Scientist: This site poses a mixed problem. Greasy patches lie beside exposed backbone that wants hydrogen-bond partners, and arginines sit close by, so a binder has to satisfy oil, polarity and charge together. The target is Integron, from Alphaproteobacteria, and the binder is a nanobody.
Target sequence: MFALATLAVALAGPAAQAQQARPVQVGGDGTMDACSGIGQVTGLRPGGDGFLSVRAGPDASRAEVDRLGAGTQLHLCDADGAWLGVVYADDESADCGVTSPVPGRSAYAGPCRSGWVHSRFVNIVAG
Starting nanobody, the first parent: QVQLQESGGGLVQAGGSLRLSCAASGYTSSIFLTGWYRQAPGKEREFVAAITNGGDTNYADSVKGRFTISRDNAKNTVYLQMNSLKPEDTAVYYCAALVNAGRLQIYWGQGTQVTVSS

Here is the predicted structure of the unmutated complex.
Amino acid sequence: MFALATLAVALAGPAAQAQQARPVQVGGDGTMDACSGIGQVTGLRPGGDGFLSVRAGPDASRAEVDRLGAGTQLHLCDADGAWLGVVYADDESADCGVTSPVPGRSAYAGPCRSGWVHSRFVNIVAG
Amino acid sequence: QVQLQESGGGLVQAGGSLRLSCAASGYTSSIFLTGWYRQAPGKEREFVAAITNGGDTNYADSVKGRFTISRDNAKNTVYLQMNSLKPEDTAVYYCAALVNAGRLQIYWGQGTQVTVSS
Repeated sequence: MFALATLAVALAGPAAQAQQARPVQVGGDGTMDACSGIGQVTGLRPGGDGFLSVRAGPDASRAEVDRLGAGTQLHLCDADGAWLGVVYADDESADCGVTSPVPGRSAYAGPCRSGWVHSRFVNIVAG
Repeated sequence: QVQLQESGGGLVQAGGSLRLSCAASGYTSSIFLTGWYRQAPGKEREFVAAITNGGDTNYADSVKGRFTISRDNAKNTVYLQMNSLKPEDTAVYYCAALVNAGRLQIYWGQGTQVTVSS
């Protein structure tokens, strides 16, 4: 009498996005660039942090995922409360894929870094 | 949509003062930040001052101590008080607003000329 052991392949579902990180959304109506303009890190206190924290979500209690120096340029893509969702690269000439239209609004999945910064430390450079 | 209208530019003697206004209309409750920028002939546009919806301010080093940005929420208007003006302050001054109205967008005014004569 052969016992057939059925191998159940458990399909791993996508991780619950609300628990860990809040992805930066890019895009909109398909006719405008995926992010609206360029910001720049400013207003860092002398003798203070000397950097701007990048957070995994729009909240100072969320994990710090990066630190940015004064003058760092940022694609301005998303917002929640007082927080801006940004896309950026180490090299300002890098193509992050956000300066042309994309269909609809979706989580950023391109080659650059993304995260959330407080708007008090960002000024507009272009847009 | 947000519309921005600058006013208050003009001709002024060195050492004088001028007050620029940036009146916002439309979906003004979605404005995160309003800033002043200037562009002199043959130069790139440069940051002057900004104020957040929470009232935090930042200034370019070249204007600290001479210029003050402020906001009148009842009028949806941001002001730039410019004191101790120098010929080097001559430029077209633009206001800009960073707005979340379904998506993040930047709106610019058409600019106002400031000319400081020596």

Colleague: Nothing here comes from the bench: the structures, and every effect on binding, are a model's predictions. A mutation joins the parent only if predicted binding improves.

Scientist: Trial 1 is S30->G, in CDR1. S30 has no steady contact with the target. What does losing its side chain do?

Colleague: Predicted binding is essentially unchanged, and the parent stays as it is. G30 doesn't touch the target either, which probably explains the indifference.

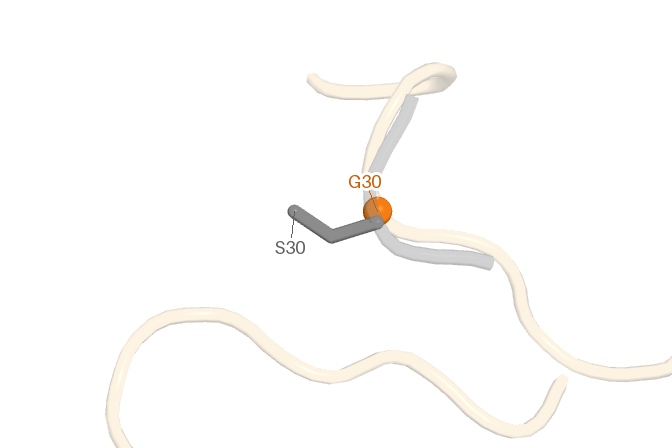
Close-up of S30->G, with the old side chain gray, the new one orange and blue reserved for target residues, none of which is close enough to be drawn. In every panel, a dashed line is a polar contact in that particular model; the text follows the consensus of the predictions, so the two can differ.

Scientist: Trial 2 is I106->N, in CDR3. I106 rests against the target's G37, I124 and G127. Can a polar side chain serve there?

Colleague: Predicted binding is reduced, so I106 stays. N106 only grazes the target's G37, I124 and V125. Asparagine is polar and likely a poor substitute for a greasy side chain beside I124.

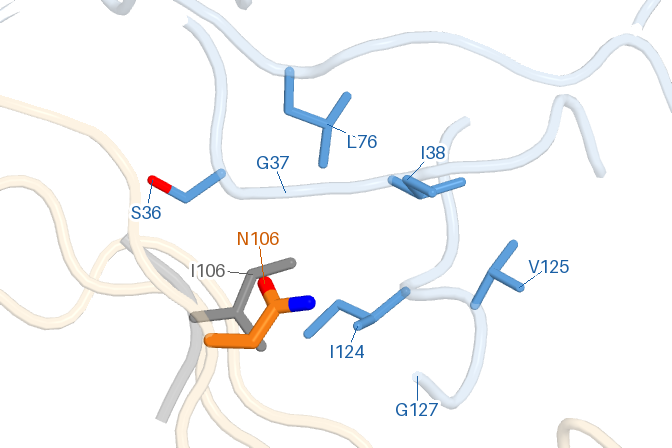
Close-up of I106->N with the target's S36, G37, I38, L76, I124, V125 and G127.

Scientist: Trial 3 is L33->Q, in CDR1. L33 sits against the target's I124. What happens when it becomes polar?

Colleague: Here predicted binding is improved, and Q33 enters the parent. Its side chain hydrogen-bonds to the backbone of the target's S119 and V122, although L98 loses its packing on L76 and L84. The likely gain is that glutamine can satisfy backbone that leucine cannot.

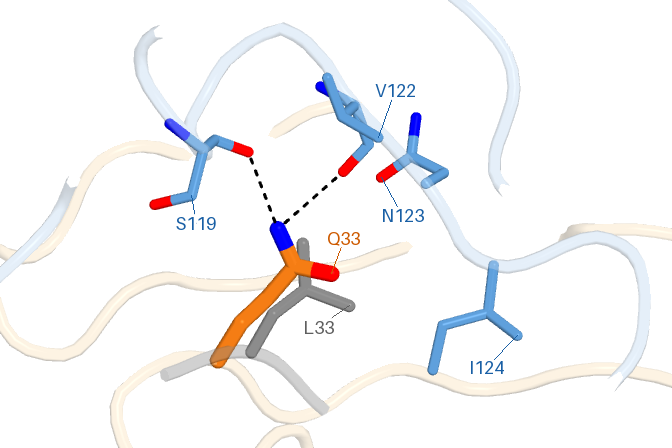
Close-up of L33->Q with the target's S119, V122, N123 and I124.

Scientist: Trial 4 is G102->N, in CDR3. G102 just grazes the target's R105. Does a side chain add anything?

Colleague: The model sees no real difference: predicted binding is unchanged, and G102 remains. N102 also just grazes R105. Elsewhere F32 gains packing on the target's G81, A82 and W83, while L98 and L104 lose some, so the shifts may simply offset one another.

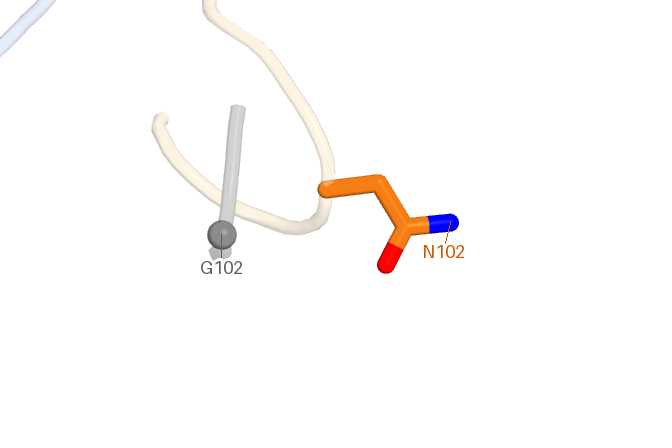
Close-up of G102->N, with no target residue close enough to be drawn.

Scientist: Trial 5 is R103->K/L104->Y/I106->N, all in CDR3. R103 hydrogen-bonds to the backbone of the target's G27 and D33, with its charge near R105. L104 packs along S36, L76, C77, D78, A79 and L84, and its own backbone bonds to S36. I106 touches S36 and I124. What becomes of this cluster?

Colleague: Predicted binding is sharply reduced, and the parent stands. The model can't place the new side chains reliably, so there are no contacts to interpret. I106->N already looks unfavorable alone, but the share of each mutation can't be separated here.

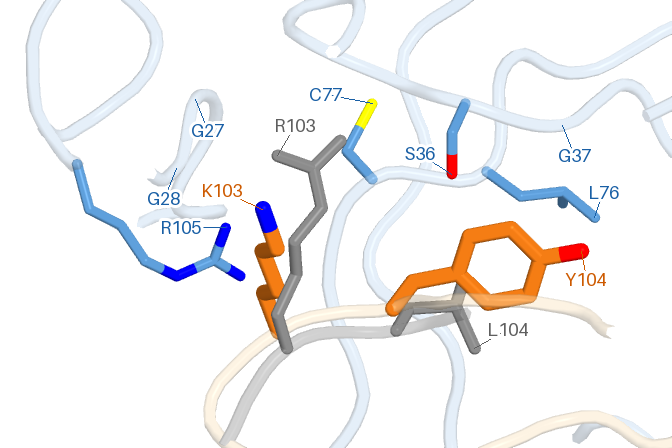
Close-up of L104->Y and R103->K with the target's G27, G28, S36, G37, L76, C77 and R105.

Scientist: Trial 6 is Q33->F/N58->Q/R103->L. Q33 bonds to the backbone of the target's S119 and V122. N58, in CDR2, grazes T42, G43, R120 and N123. R103 holds the backbone of G27 and D33. What does this mix do?

Colleague: It leaves predicted binding reduced, and none of the three is kept. F33 packs on the target's V122, N123 and I124, Q58 bonds to the backbone of R120, and L103 rests on G28 and R105. The hydrogen bonds of Q33 and R103 are gone, which may outweigh the new packing, but the mutations are not isolated.

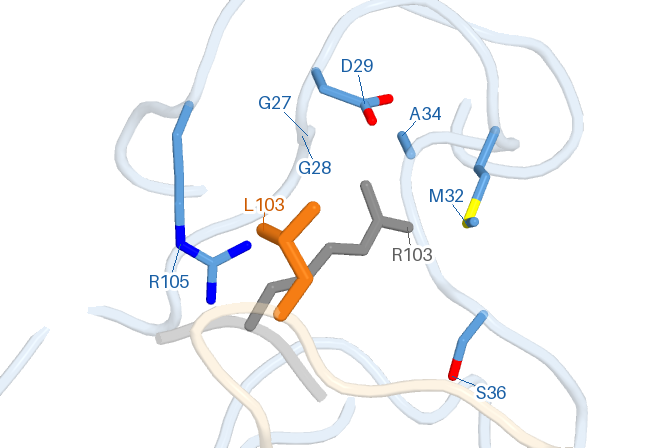
Close-up of R103->L with the target's G27, G28, D29, M32, A34, S36 and R105.

Scientist: Trial 7 is T52->V, in CDR2. T52 lies against the target's R120. Does swapping a hydroxyl for a methyl matter?

Colleague: Predicted binding is improved, and V52 joins Q33 in the parent. V52 still lies against R120. F32 now packs on the target's G81 and A82, and L98 on L84, while Q33 loses its bond to V122. The contacts at position 52 itself don't explain the gain.

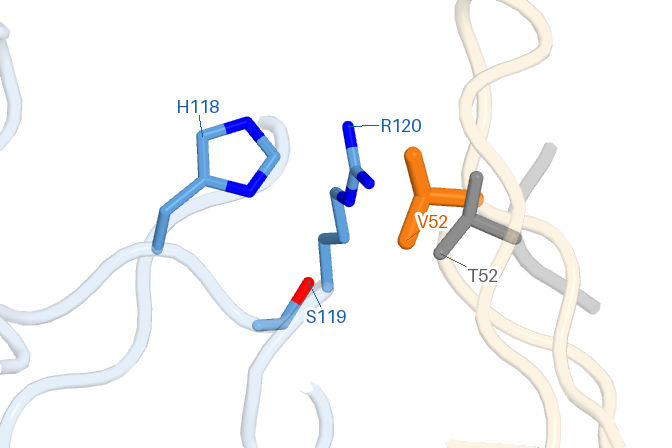
Close-up of T52->V with the target's H118, S119 and R120.

Scientist: Trial 8 is Q33->R/A101->G/I106->V. Q33 bonds to the backbone of the target's S119, A101 in CDR3 has no steady contact, and I106 packs on S36 and I124. How does the set fare?

Colleague: Badly: predicted binding is sharply reduced, and the parent is untouched. None of the three new residues is placed reliably, so the contacts offer no reason and no single mutation can be blamed.

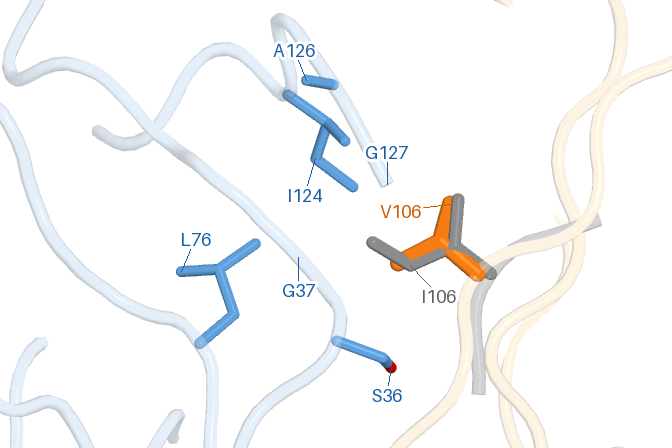
Close-up of I106->V with the target's S36, G37, L76, I124, A126 and G127.

Scientist: Trial 9 is F32->Q, in CDR1. F32 covers the target's A79, G81, A82, L84 and S119. What does a polar chain do in its place?

Colleague: With this parent, predicted binding is reduced, and F32 stays. Q32 only grazes A79 and G81. It probably gives up the ring's packing without a steady hydrogen bond in return.

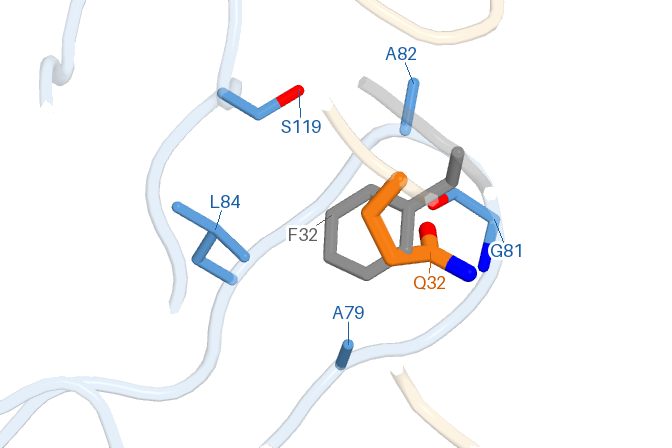
Close-up of F32->Q with the target's A79, G81, A82, L84 and S119.

Scientist: Trial 10 is R103->M. In this parent R103 packs on the target's G28 and M32, not far from the positive R105. Is an uncharged chain better?

Colleague: The model says no: predicted binding is sharply reduced, so R103 remains. M103 keeps only G28. Hydrogen bonds made by Q33 to S119, T57 to R120 and N100 to A79 also vanish, though Q33 gains one to V122. That wider loss of polar contacts probably matters.

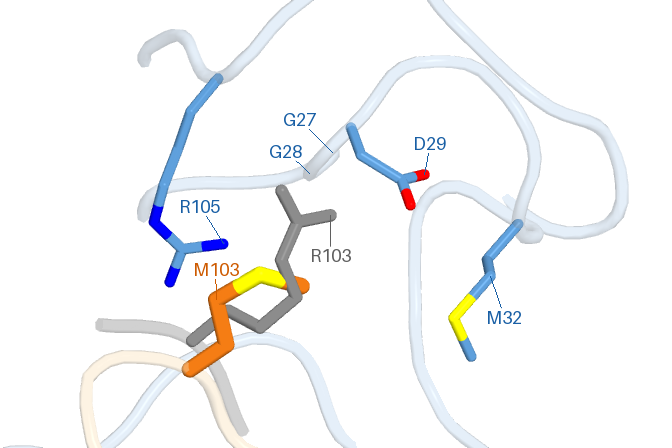
Close-up of R103->M with the target's G27, G28, D29, M32 and R105.

Scientist: Trial 11 is T57->R/L98->I/I106->L. T57, in CDR2, uses its backbone to bond to the target's R120. L98, in CDR3, packs on L84 and I124, and I106 on S36 and I124. Do these reshaped side chains fit?

Colleague: Predicted binding is sharply reduced, and the parent carries on unchanged. R57 has no steady contact, I98 keeps I124 but loses L84, and L106 reaches S36, I124 and G127. L104 also leaves S36 and L84. Weaker packing around L84 may contribute, but the three changes are not separated.

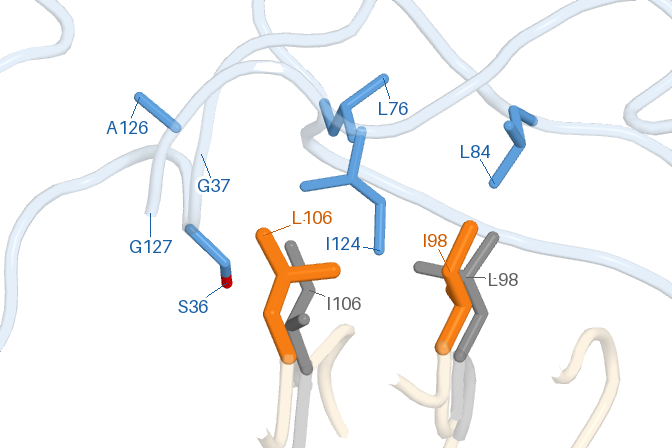
Close-up of I106->L and L98->I with the target's S36, G37, L76, L84, I124, A126 and G127.

Scientist: Trial 12 is N100->F, in CDR3. N100 packs on the target's A79 and hydrogen-bonds to its backbone. Can an aromatic ring replace that?

Colleague: Alone, it leaves predicted binding reduced, and N100 is retained. F100 packs on D78 and A79, but the bond to A79 is lost, a likely cost of swapping an amide for a ring.

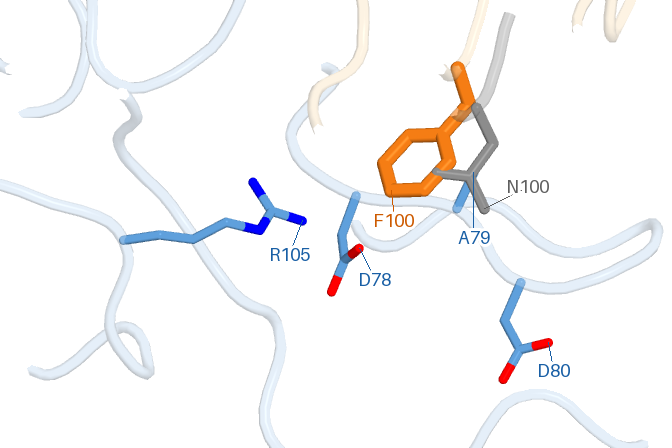
Close-up of N100->F with the target's D78, A79, D80 and R105.

Scientist: Trial 13 is N58->Y. N58 now hydrogen-bonds to the backbone of the target's R120. What does a larger aromatic do?

Colleague: Y58 packs on H118 and R120, yet predicted binding is reduced, and N58 stays. The bond to R120's backbone disappears, as does V52's packing on R120. The bulkier ring probably trades away more than it gains.

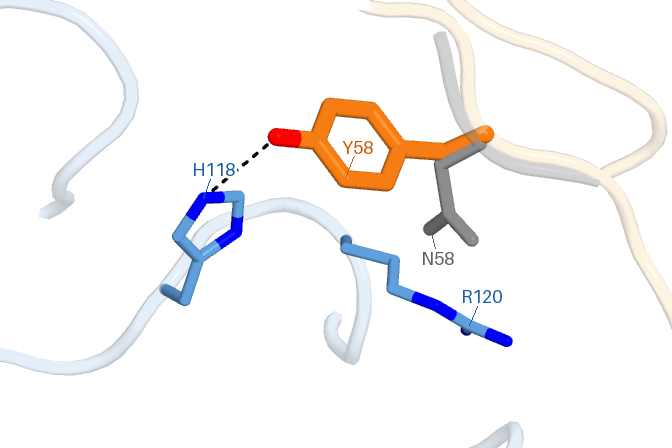
Close-up of N58->Y with the target's H118 and R120, the old binder laid onto the new pose.

Scientist: Trial 14 is F32->Q/G54->D/N100->F. F32 packs on the target's A79, G81, A82, L84 and S119, G54 in CDR2 touches nothing steadily, and N100 bonds to A79. What does the combination do?

Colleague: Predicted binding is greatly improved, and all three enter the parent. Q32 now bonds to S119 and to the backbone of G81 and A82, and packs on L84. D54 bonds to H118, and F100 packs on A79 and R105. The added polar contacts may help. F32->Q and N100->F each look unfavorable alone, and G54->D is never tried alone, so the credit belongs to the set.

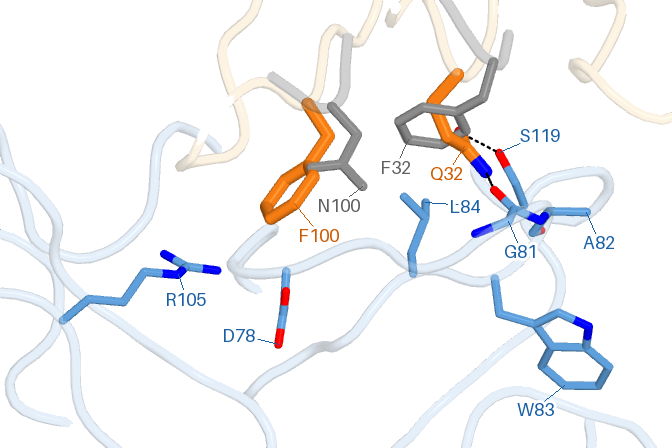
Close-up of F32->Q and N100->F with the target's D78, G81, A82, W83, L84, R105 and S119.

Scientist: Trial 15 is D54->R/N58->D/L104->S. D54 bonds to the target's H118, N58 to the backbone of R120, and L104 packs on L76 and C77 while its backbone bonds to S36. Does the interface tolerate this?

Colleague: Not in the model: predicted binding is sharply reduced, and the parent holds. The replacements have no reliable placement. Losing L104's greasy chain may hurt, but the trial can't isolate it.

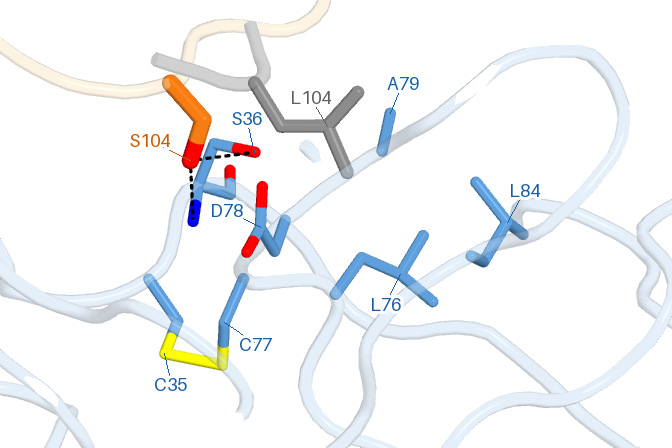
Close-up of L104->S with the target's C35, S36, L76, C77, D78, A79 and L84.

Scientist: Trial 16 is N58->Q/F100->R/L104->F. N58 bonds to the backbone of the target's R120, F100 packs on A79 and R105, and L104 covers L76 and C77. What changes?

Colleague: Predicted binding is reduced, and the parent is kept. Q58 adds contacts with H118 and S119, F104 spreads over more of the strand, and R100 forms a salt bridge with D78. But R100 also sits near the target's R22 and R105, where like charges repel, a plausible cost. Q32 loses several contacts too.

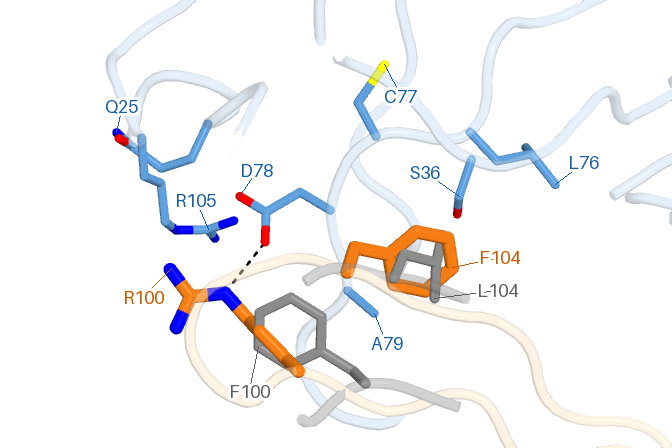
Close-up of L104->F and F100->R with the target's Q25, S36, L76, C77, D78, A79 and R105.

Scientist: Which design ends up best?

Colleague: The parent from trial 14, with predicted binding far better than the start. It carries F32->Q/L33->Q/T52->V/G54->D/N100->F.
Final sequence: QVQLQESGGGLVQAGGSLRLSCAASGYTSSIQQTGWYRQAPGKEREFVAAIVNDGDTNYADSVKGRFTISRDNAKNTVYLQMNSLKPEDTAVYYCAALVFAGRLQIYWGQGTQVTVSS

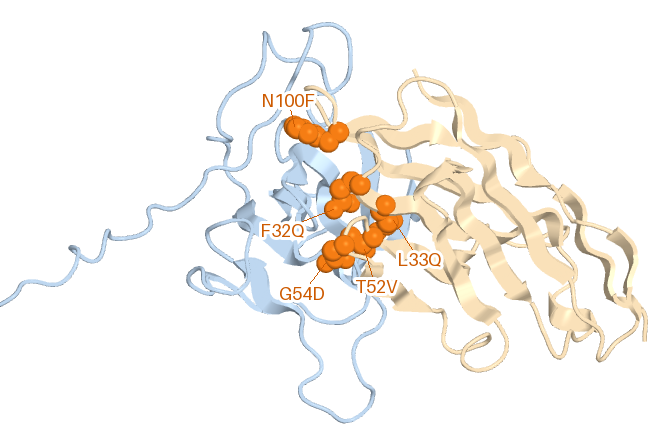
The whole final complex, with the target pale blue, the binder pale orange and the side chains that differ from the start as orange spheres.

Scientist: So what does this target want from a binder?

Colleague: The predictions favor a polar, uncharged side chain at 33, where glutamine reaches the backbone of S119 and V122; phenylalanine and arginine fare worse there, though only in mixed sets. They favor greasy side chains at 98, 104 and 106, against L84, L76, C77 and I124. Asparagine at 106 is the clearest thing to avoid, while the evidence at 98 and 104 comes only from combinations. Arginine suits 103, and methionine there is costly. Asparagine suits 58, where it holds R120's backbone and tyrosine does not. Valine is preferred to threonine at 52, for reasons the contacts leave open.

Scientist: And positions 32, 54 and 100?

Colleague: Treat them as a group. Glutamine, aspartate and phenylalanine are favored together, but the glutamine and the phenylalanine are each unfavorable alone in the earlier parent. Be wary of adding positive charge near R105 and R22: the one set that puts arginine at 100 loses ground, even with a salt bridge to D78. Positions 30 and 102 look indifferent to the single changes tried, so they offer little leverage.